The binder covers a patch of strands and connecting loops on a DUF1353 domain-containing protein from Helicobacter, where nonpolar side chains lie among charged ones. Everything said here about structures and binding comes from computed predictions, with nothing measured.

Target sequence: MRSFTSELRLIMSDKGESITLLEGFYYYRAPLRLDIMGEKLEHCIIVPKGFRSDGFSNFGAHFFVNKFGRGLKCAILHDYLCEQFHKGKISRKEADEIFLESMLETKAFNPLKARLIYACVRAFALLKGYE

Starting antibody Fv: VH: EVQLQESGPSLVKPSQTLSLTCSVTGDSVTSRAYSWIRKFPGNKLEYMGYINAKGNTGYHPSLKSRISITRDTSKNQYYLQLNSVTTEDTATYYCARGNDGYWGQGTSVTVSS VL: DIVLTQSPATLSVTPGDSVSLSCRASQSDGNYIHWYQQKSHESPRLLIKYAVRLESGIPSRFSGSGSGTDFTLSINSVETEDFGMYFCQQISRKTITFGGGTKLEIK

Predicted structure:
């Protein structure tokens, strides 16, 4: 099963504190739902070209993600979804759940580490009052 | 290649029943959900209803009392019945498969005395 | 029921212009918005699935965006073949409905 569709192409800031995507990428969620007709519901998330992520902050889940590790796409996806949360487009809980999904689907981390990272992200979101 | 073709009368009198047939080739009518959609004069689309792979149906609430969608698996066809038609049922009627963009060419139906 | 409101009802443009067509849902029911084009005397043609996925064979000047309740179909540099009706549709776990349509016409 493929969750991401392309190689990651980006520019990193001089200090390595942010990235900007040179090309967008897709994340395909596994079809886990059926529509009212019984047809498969598919969900594709686009992280657009030019998206800027500073998901290497000290207080987010991205604090634990190696900038050059397998989880970088997952971290960028989560930063994008958190931006969408702040725009009112998605719940923080759903954004965090998609982050966990992507880490497990891509095997970016072993399952225990992925779930620990998820737990930290959920705890931070709840302390901030995010839903 | 999946193809859908509508057939039926082009003129129906008020209070009668409109009956249309969709003939499906390139796929089984039991493999997916199949739908009826209509386009009114004035370019408005209305989703009328579906029959799914298991044979269960769902209908638009405004049509629920007068619509029936059935199928004949041996002919690979499914059908629309719309009872007690009025001039407001004048439209182009389409059959379509699921949500993957396969539509028939449409058949124009006029309800007039 | 979910109501999809498309705006504007009519959009008059010159070929080469870039345009955005709006579809607003009365409440959020996921990002299960699909976009159709319908030209005179033709069946509807699927352009975009799930708000953002460009279907095979559709020119790259078409794109979809939005989430929640606000969705947009964008056409970069409109061509003469693009004039016609545009509909959004939602098919979800609970609903199937069409928007009222936007007519894209030559100025």
């Amino acid at each position: 099963m493929r969750s991401f569709t392309s190689e990651l192409r980006l520019i990193m800031s001089d200090k390595g504190e942010s990235i900007t995507l040179l090309e967008g990428f897709y994340y395909y969620r596994a079809p886990l739902r059926l529509d009212i007709m019984g047809e498969k519901l598919e969900h594709c998330i686009i992280v657009p070209k030019g998206f800027r992520s500073d998901g290497f902050s000290n207080f987010g889940a991205h604090f634990f993600v190696n900038k050059f590790g397998r989880g970088l796409k997952c971290a960028i996806l989560h930063d994008y979804l958190c931006e969408q949360f702040h725009k009112g487009k998605i719940s923080r809980k759903e954004a965090d759940e998609i982050f966990l999904e992507s880490m497990l689907e891509t095997k970016a981390f072993n399952p225990l580490k992925a779930r620990l990272i998820y737990a930290c992200v959920r705890a931070f979101a709840l302390l901030k009052g995010y839903e | 290649e999946v193809q859908l073709q509508e057939s039926g009368p082009s003129l129906v009198k008020p209070s009668q029943t409109l009956s249309l047939t969709c003939s499906v080739t390139g796929d089984s009518v039991t493999s997916r959900a199949y739908s009826w959609i209509r386009k009114f004069p004035g370019n408005k689309l209305e989703y009328m209803g579906y029959i799914n792979a298991k044979g269960n149906t769902g209908y638009h609430p405004s049509l629920k009392s007068r619509i029936s969608i059935t199928r004949d698996t041996s002919k690979n066809q499914y059908y629309l019945q719309l009872n007690s038609v009025t001039t407001e049922d004048t439209a182009t009627y389409y059959c379509a498969r699921g949500n993957d963009g396969y539509w028939g060419q449409g058949t124009s139906v006029t309800v007039s005395s | 029921d979910i109501v999809l409101t498309q705006s504007p009802a009519t959009l008059s443009v010159t070929p080469g212009d870039s345009v955005s067509l709006s579809c607003r849902a009365s409440q959020s029911d996921g990002n299960y918005i699909h976009w159709y084009q319908q030209k005179s005397h033709e069946s509807p043609r699927l352009l975009i699935k799930y708000a953002v996925r460009l279907e095979s064979g559709i020119p790259s000047r078409f794109s979809g965006s939005g989430s929640g309740t606000d969705f947009t179909l964008s056409i970069n540099s409109v061509e003469t073949e693009d004039f016609g009706m545009y509909f959004c549709q939602q098919i979800s776990r609970k609903t199937i409905t069409f928007g009222g349509g936007t007519k894209l016409e030559i100025k």

Residues are numbered sequentially along each chain. H: and L: mark the binder's heavy and light chains, and unprefixed residues belong to the target. Each mutant is compared with its parent, the best design so far.

## H:Tyr50 to Thr

What does H:Tyr50 to Thr do in CDR-H2?

Prediction: It is expected to hurt. The tyrosine hydrogen-bonds to the backbone of Ile36 and rests against Met37, both in a target loop. The mutant cannot be placed reliably, but threonine is probably too short to do both jobs.

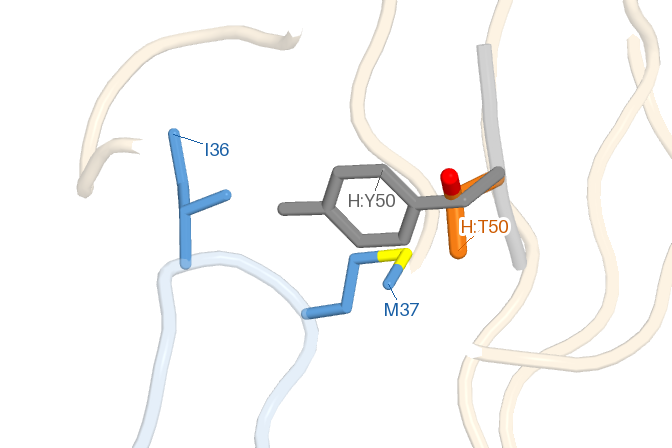
H:Tyr50 to Thr is overlaid on the parent's pose, with the old side chain gray, the new one orange, and target Ile36 and Met37 blue. These views use one predicted model apiece and draw its polar contacts as dashes; the text counts only contacts that most of the models share.

## H:Tyr50 to Asp

How does an acidic substitution, H:Tyr50 to Asp, fare?

Prediction: The mutant ranks worse, and its pose is uncertain. Like threonine, aspartate lacks the ring that meets Met37, suggesting that reach and nonpolar surface matter here. The tyrosine stays.

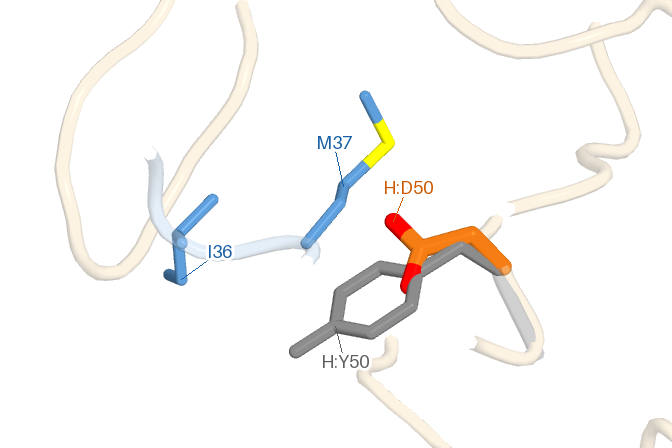
H:Tyr50 to Asp is overlaid on the parent's pose beside Ile36 and Met37.

## L:Ile96 to Leu

Does L:Ile96 to Leu, in CDR-L3, make a difference?

Prediction: It is predicted to be harmless, with no gain, so isoleucine stays. Isoleucine lies against Ile36 and Met37. Leucine's similar size and nonpolar character may let it stand in, though its own contacts are unresolved.

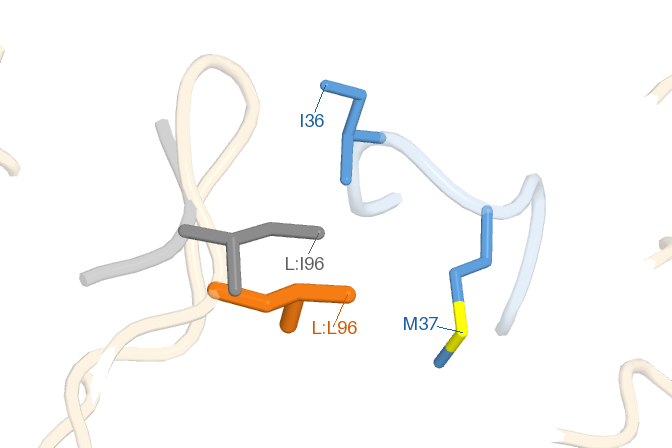
L:Ile96 to Leu is shown with Ile36 and Met37.

## L:Thr95 to Trp

What comes of L:Thr95 to Trp in CDR-L3?

Prediction: The mutant ranks about the same and is not kept. Threonine only grazes Ile36, while tryptophan presses against it. H:Tyr47 gains contact with Met37 and H:Tyr50 with Ile36, while L:Ile91 trades Met37 for Leu41. This rearranged packing brings no clear computed benefit.

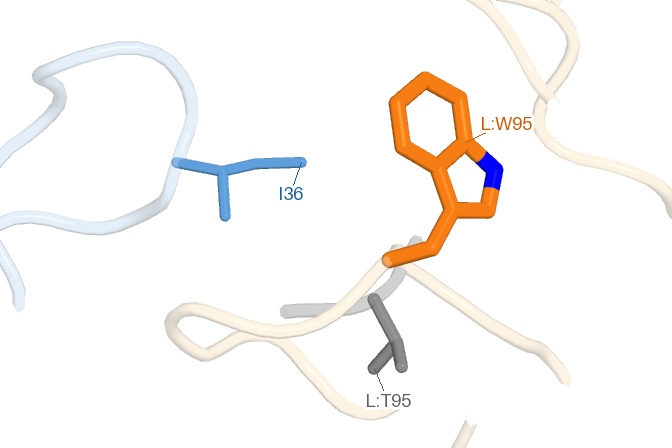
L:Thr95 to Trp is shown with Ile36.

## Substitutions in CDR-L2 and CDR-L3

How do L:Tyr50 to Arg, L:Val52 to Pro, L:Ser92 to Thr and L:Thr95 to Asp fare together?

Prediction: The calculation disfavors them, so the parent stands. There, L:Tyr50 hydrogen-bonds to the Lys40 and Glu42 backbones, L:Val52 meets Cys44 and Ile46, and L:Ser92 pairs backbone to backbone with Ile36, which L:Thr95 brushes. The mutant has no dependable pose, and no single substitution can be blamed.

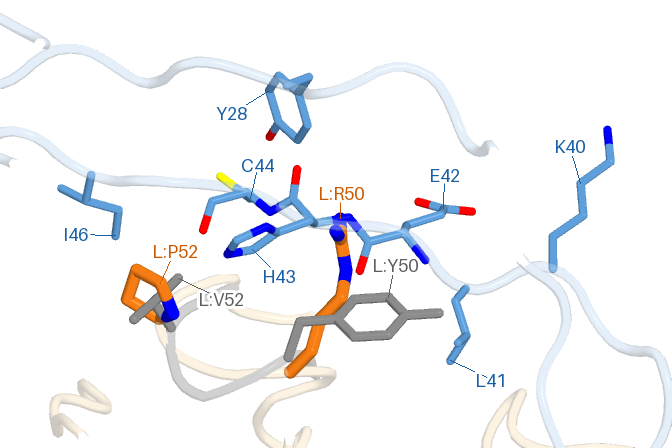
L:Tyr50 to Arg and L:Val52 to Pro are overlaid on the parent's pose near Tyr28, Lys40 through Cys44, and Ile46.

## L:Asp29 to Glu

What happens with L:Asp29 to Glu in CDR-L1?

Prediction: Little change is expected, and aspartate stays. Neither side chain holds a steady contact with the target, which probably explains why a longer acid matters so little.

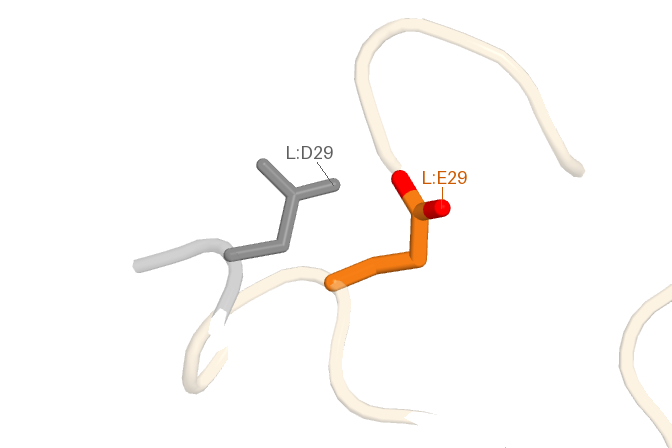
L:Asp29 to Glu is shown with no target residue near enough to draw.

## Substitutions across both chains

What follows from H:Ser35 to Arg, H:Tyr50 to Asp, L:Arg53 to Ile and L:Ser92 to Gly?

Prediction: By the model, this mutant is less likely to bind, and it is dropped. Its placement is unclear, but isoleucine cannot keep the salt bridge from L:Arg53 to Glu42, and arginine puts a charge where H:Ser35 skims nonpolar Met37. H:Tyr50 to Asp already ranks worse alone, so the other substitutions' effects are unknown.

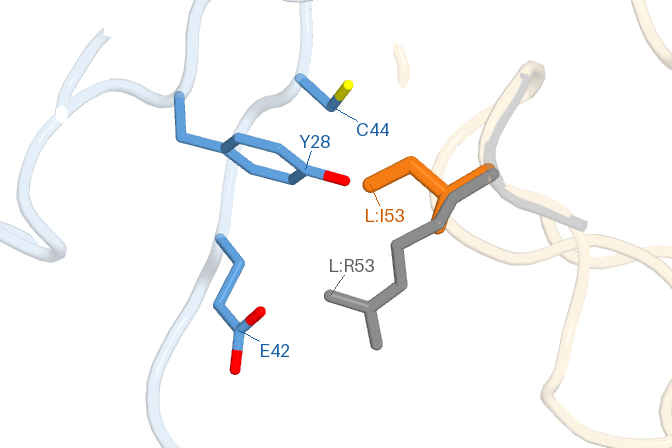
L:Arg53 to Ile is overlaid on the parent's pose near Tyr28, Glu42 and Cys44.

## L:Tyr50 and L:Val52

What do L:Tyr50 to Phe and L:Val52 to Thr do in CDR-L2?

Prediction: The pair is predicted to be harmful and is set aside. Phenylalanine lacks the hydroxyl that bonds to the Lys40 and Glu42 backbones, while threonine adds polarity where valine meets Cys44 and Ile46. The missing hydroxyl is a plausible cause, but it is not tested alone and the pose is uncertain.

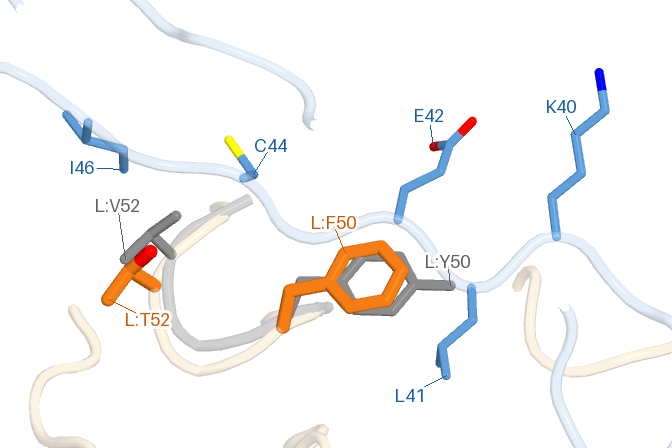
L:Tyr50 to Phe and L:Val52 to Thr are shown with Lys40, Leu41, Glu42, Cys44 and Ile46.

## H:Asn99 and L:Ile96

What if H:Asn99 to Tyr, in CDR-H3, accompanies L:Ile96 to Val?

Prediction: This ranks worse, leaving the parent in place. The asparagine lightly touches Asp35 and Met37, and the isoleucine covers Ile36 and Met37. Tyrosine might crowd this loop, or valine might leave a gap. Without a trustworthy pose, both remain guesses.

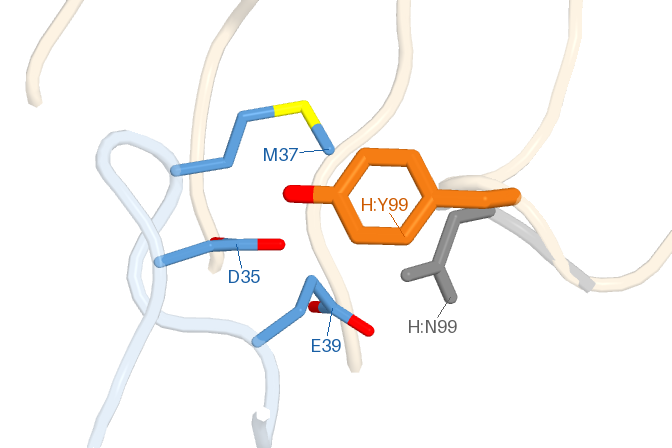
H:Asn99 to Tyr is overlaid on the parent's pose near Asp35, Met37 and Glu39.

## The heavy-chain loops and L:Tyr50

What results from H:Arg32 to Tyr, H:Asn52 to Gln, H:Asn99 to Arg and L:Tyr50 to Trp?

Prediction: The set is expected to hurt and is discarded. It removes the charge that pairs H:Arg32 with Glu39 and the hydroxyl of L:Tyr50, while enlarging two residues at the edge of Met37. Any of these could contribute, and the new contacts cannot be established.

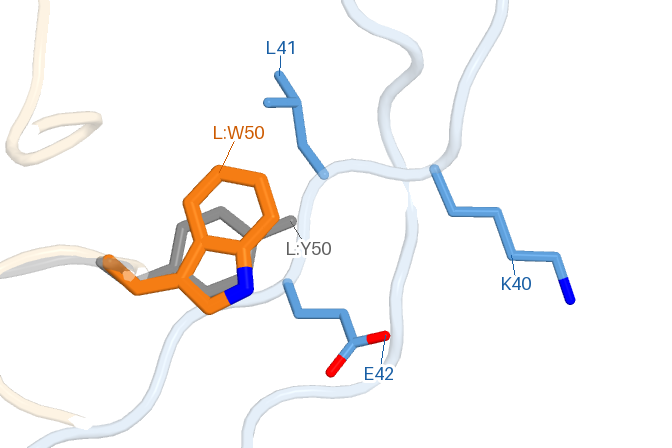
L:Tyr50 to Trp is overlaid on the parent's pose near Lys40, Leu41 and Glu42.

## H:Ser35 to Leu

What does H:Ser35 to Leu do in CDR-H1?

Prediction: It is expected to help, and this mutant becomes the parent. Serine hardly reaches Met37, whereas leucine nestles against it, and H:Asn52 gains a hydrogen bond to the Met37 backbone. A larger nonpolar side chain probably fills space beside the methionine and shields it from water.

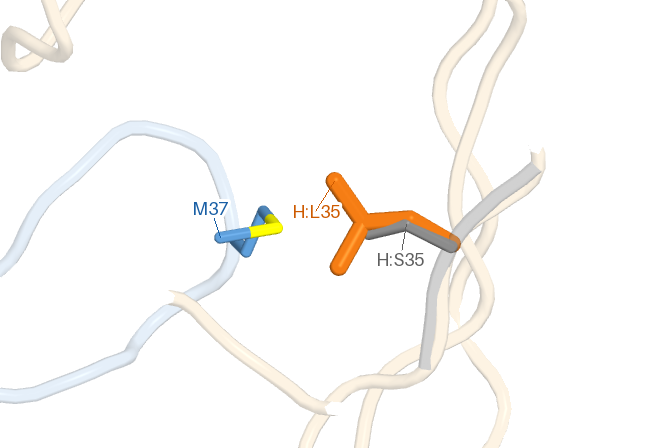
H:Ser35 to Leu is shown with Met37, the old binder overlaid on the new pose.

## L:Ala51 and L:Val52

How do L:Ala51 to Val and L:Val52 to Ser fare in CDR-L2?

Prediction: The calculation favors them, and both carry forward. Alanine has no lasting contact, but L:Val51 reaches Tyr26 and Ile46. L:Ser52 gives up valine's contacts with Cys44 and Ile46, lies against Tyr26 and hydrogen-bonds through its backbone to Tyr28.

Nearby, L:Asn31 bonds to the Cys44 backbone and touches Ile46. L:Tyr50 gains contact with Tyr28 but loses its bond to Lys40, and H:Asn52 loses its bond to Met37. Moving the nonpolar bulk one position may suit these strands better, though neither substitution is isolated.

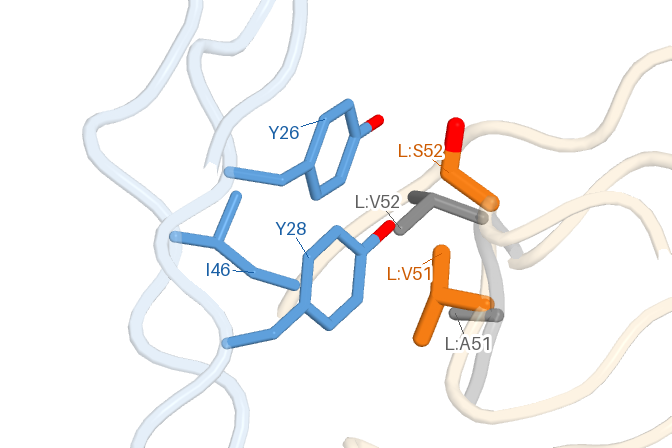
L:Ala51 to Val and L:Val52 to Ser are shown with Tyr26, Tyr28 and Ile46, the old binder overlaid on the new pose.

## L:Asp29 and L:Gly30

What comes of L:Asp29 to Glu with L:Gly30 to Tyr in CDR-L1?

Prediction: The mutant ranks far worse and is dropped. Neither original residue steadily engages the target, and the new pose is unresolved, so contacts do not explain this. Because the glutamate is neutral in an earlier parent, the tyrosine may fit poorly among these particular neighbors.

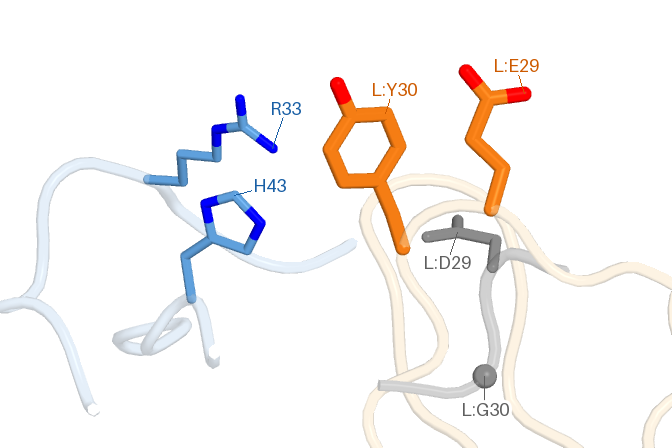
L:Asp29 to Glu and L:Gly30 to Tyr are overlaid on the parent's pose near Arg33 and His43.

## L:Ser52 and L:Ile91

What if L:Ser52 to Val accompanies L:Ile91 to Arg in CDR-L3?

Prediction: Binding becomes far less likely by the model, so the parent stays. Valine loses serine's contacts with Tyr26 and Tyr28 and only brushes Cys44. L:Val51 also loses Tyr26, although L:Tyr50 regains its bond to Lys40. Arginine keeps isoleucine's contact with Asp35 and adds Met37, with no salt bridge modelled. Either the lost strand contacts or a poorly compensated charge could be responsible.

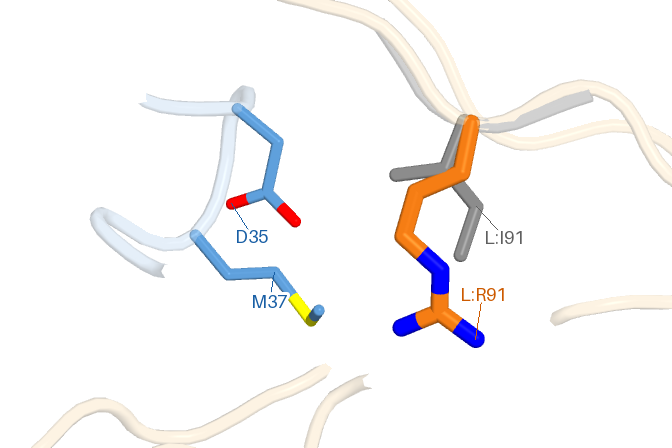
L:Ile91 to Arg is shown with Asp35 and Met37, the old binder overlaid on the new pose.

## L:Arg53 and L:Ser92

What do L:Arg53 to Asp, in CDR-L2, and L:Ser92 to Asp, in CDR-L3, do together?

Prediction: They are predicted to be very harmful and are not kept. Despite sitting near the like-charged Arg2, L:Arg53 lies against Tyr28 and forms a salt bridge with Glu42. L:Ser92 shares a backbone hydrogen bond with Ile36. Charge reversal beside Glu42 plausibly causes repulsion, but the pose is unreliable and either aspartate may contribute.

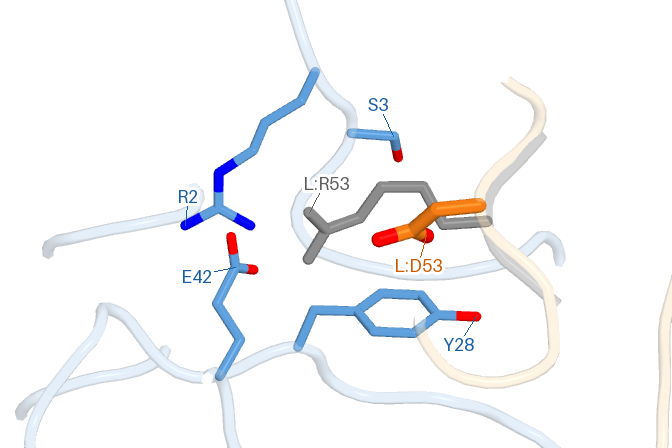
L:Arg53 to Asp is overlaid on the parent's pose near Arg2, Ser3, Tyr28 and Glu42.

## Substitutions in CDR-L1 and CDR-L3

How do L:Gly30 to Tyr, L:Tyr32 to Ala, L:Ile91 to Ala and L:Thr95 to Ser fare together?

Prediction: The mutant ranks better, and all four are kept. Where glycine has no steady partner, L:Tyr30 hydrogen-bonds to Arg33, rests against Arg33, Leu41 and His43, and pairs backbone to backbone with Cys44. L:Ala32 loses the old tyrosine's bond to Arg33 and only grazes Leu41. L:Ala91 eases off Asp35, and L:Ser95, like threonine, just brushes Ile36.

Elsewhere, L:Tyr50 regains its bond to Lys40, L:Val51 meets Cys44 and the L:Ser52 side chain bonds to Tyr28, while L:Ser67 leaves Ile46. Since L:Gly30 to Tyr also appears in a far worse mutant, context seems to matter: smaller neighbors may let the new ring take over from L:Tyr32.

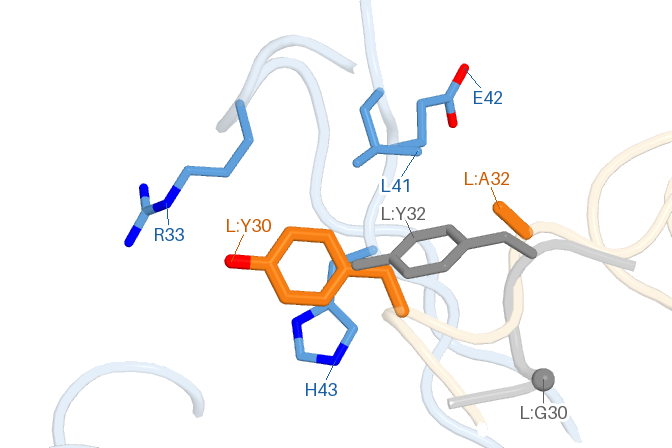
L:Gly30 to Tyr and L:Tyr32 to Ala are shown with Arg33, Leu41, Glu42 and His43, the old binder overlaid on the new pose.

## Which design ranks best overall?

This last mutant does, ranking far better than the start with a moderately confident predicted interface. It carries H:Leu35, L:Tyr30, L:Ala32, L:Val51, L:Ser52, L:Ala91 and L:Ser95.

Final sequence: VH: EVQLQESGPSLVKPSQTLSLTCSVTGDSVTSRAYLWIRKFPGNKLEYMGYINAKGNTGYHPSLKSRISITRDTSKNQYYLQLNSVTTEDTATYYCARGNDGYWGQGTSVTVSS VL: DIVLTQSPATLSVTPGDSVSLSCRASQSDYNAIHWYQQKSHESPRLLIKYVSRLESGIPSRFSGSGSGTDFTLSINSVETEDFGMYFCQQASRKSITFGGGTKLEIK

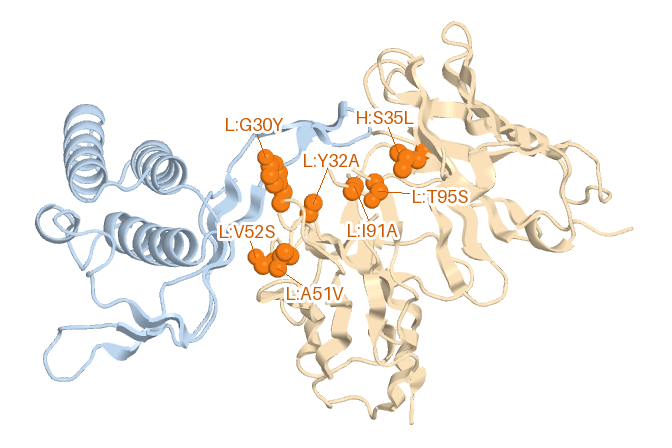
The final complex shows the target in pale blue, the binder in pale orange, and side chains that differ from the start as orange spheres.

## What does this target want from a binder?

The predictions favor nonpolar cover for Ile36 and Met37, supplied by H:Tyr50, L:Ile96 and H:Leu35, the only substitution favored on its own. They retain positive partners for the glutamates, H:Arg32 for Glu39 and L:Arg53 for Glu42, along with hydrogen bonds to the target backbone from H:Tyr50, L:Tyr50 and L:Ser92.

Near Tyr26, Tyr28 and Ile46, they favor nonpolar L:Val51 paired with small, polar L:Ser52. Near Arg33 and His43, they favor aromatic L:Tyr30 together with small residues at L:32, L:91 and L:95.

They disfavor short polar residues at H:50. On evidence from combinations only, they also argue against replacing L:Tyr50, removing either salt bridge, placing arginine beside Met37, or adding L:Tyr30 while its neighbors remain bulky.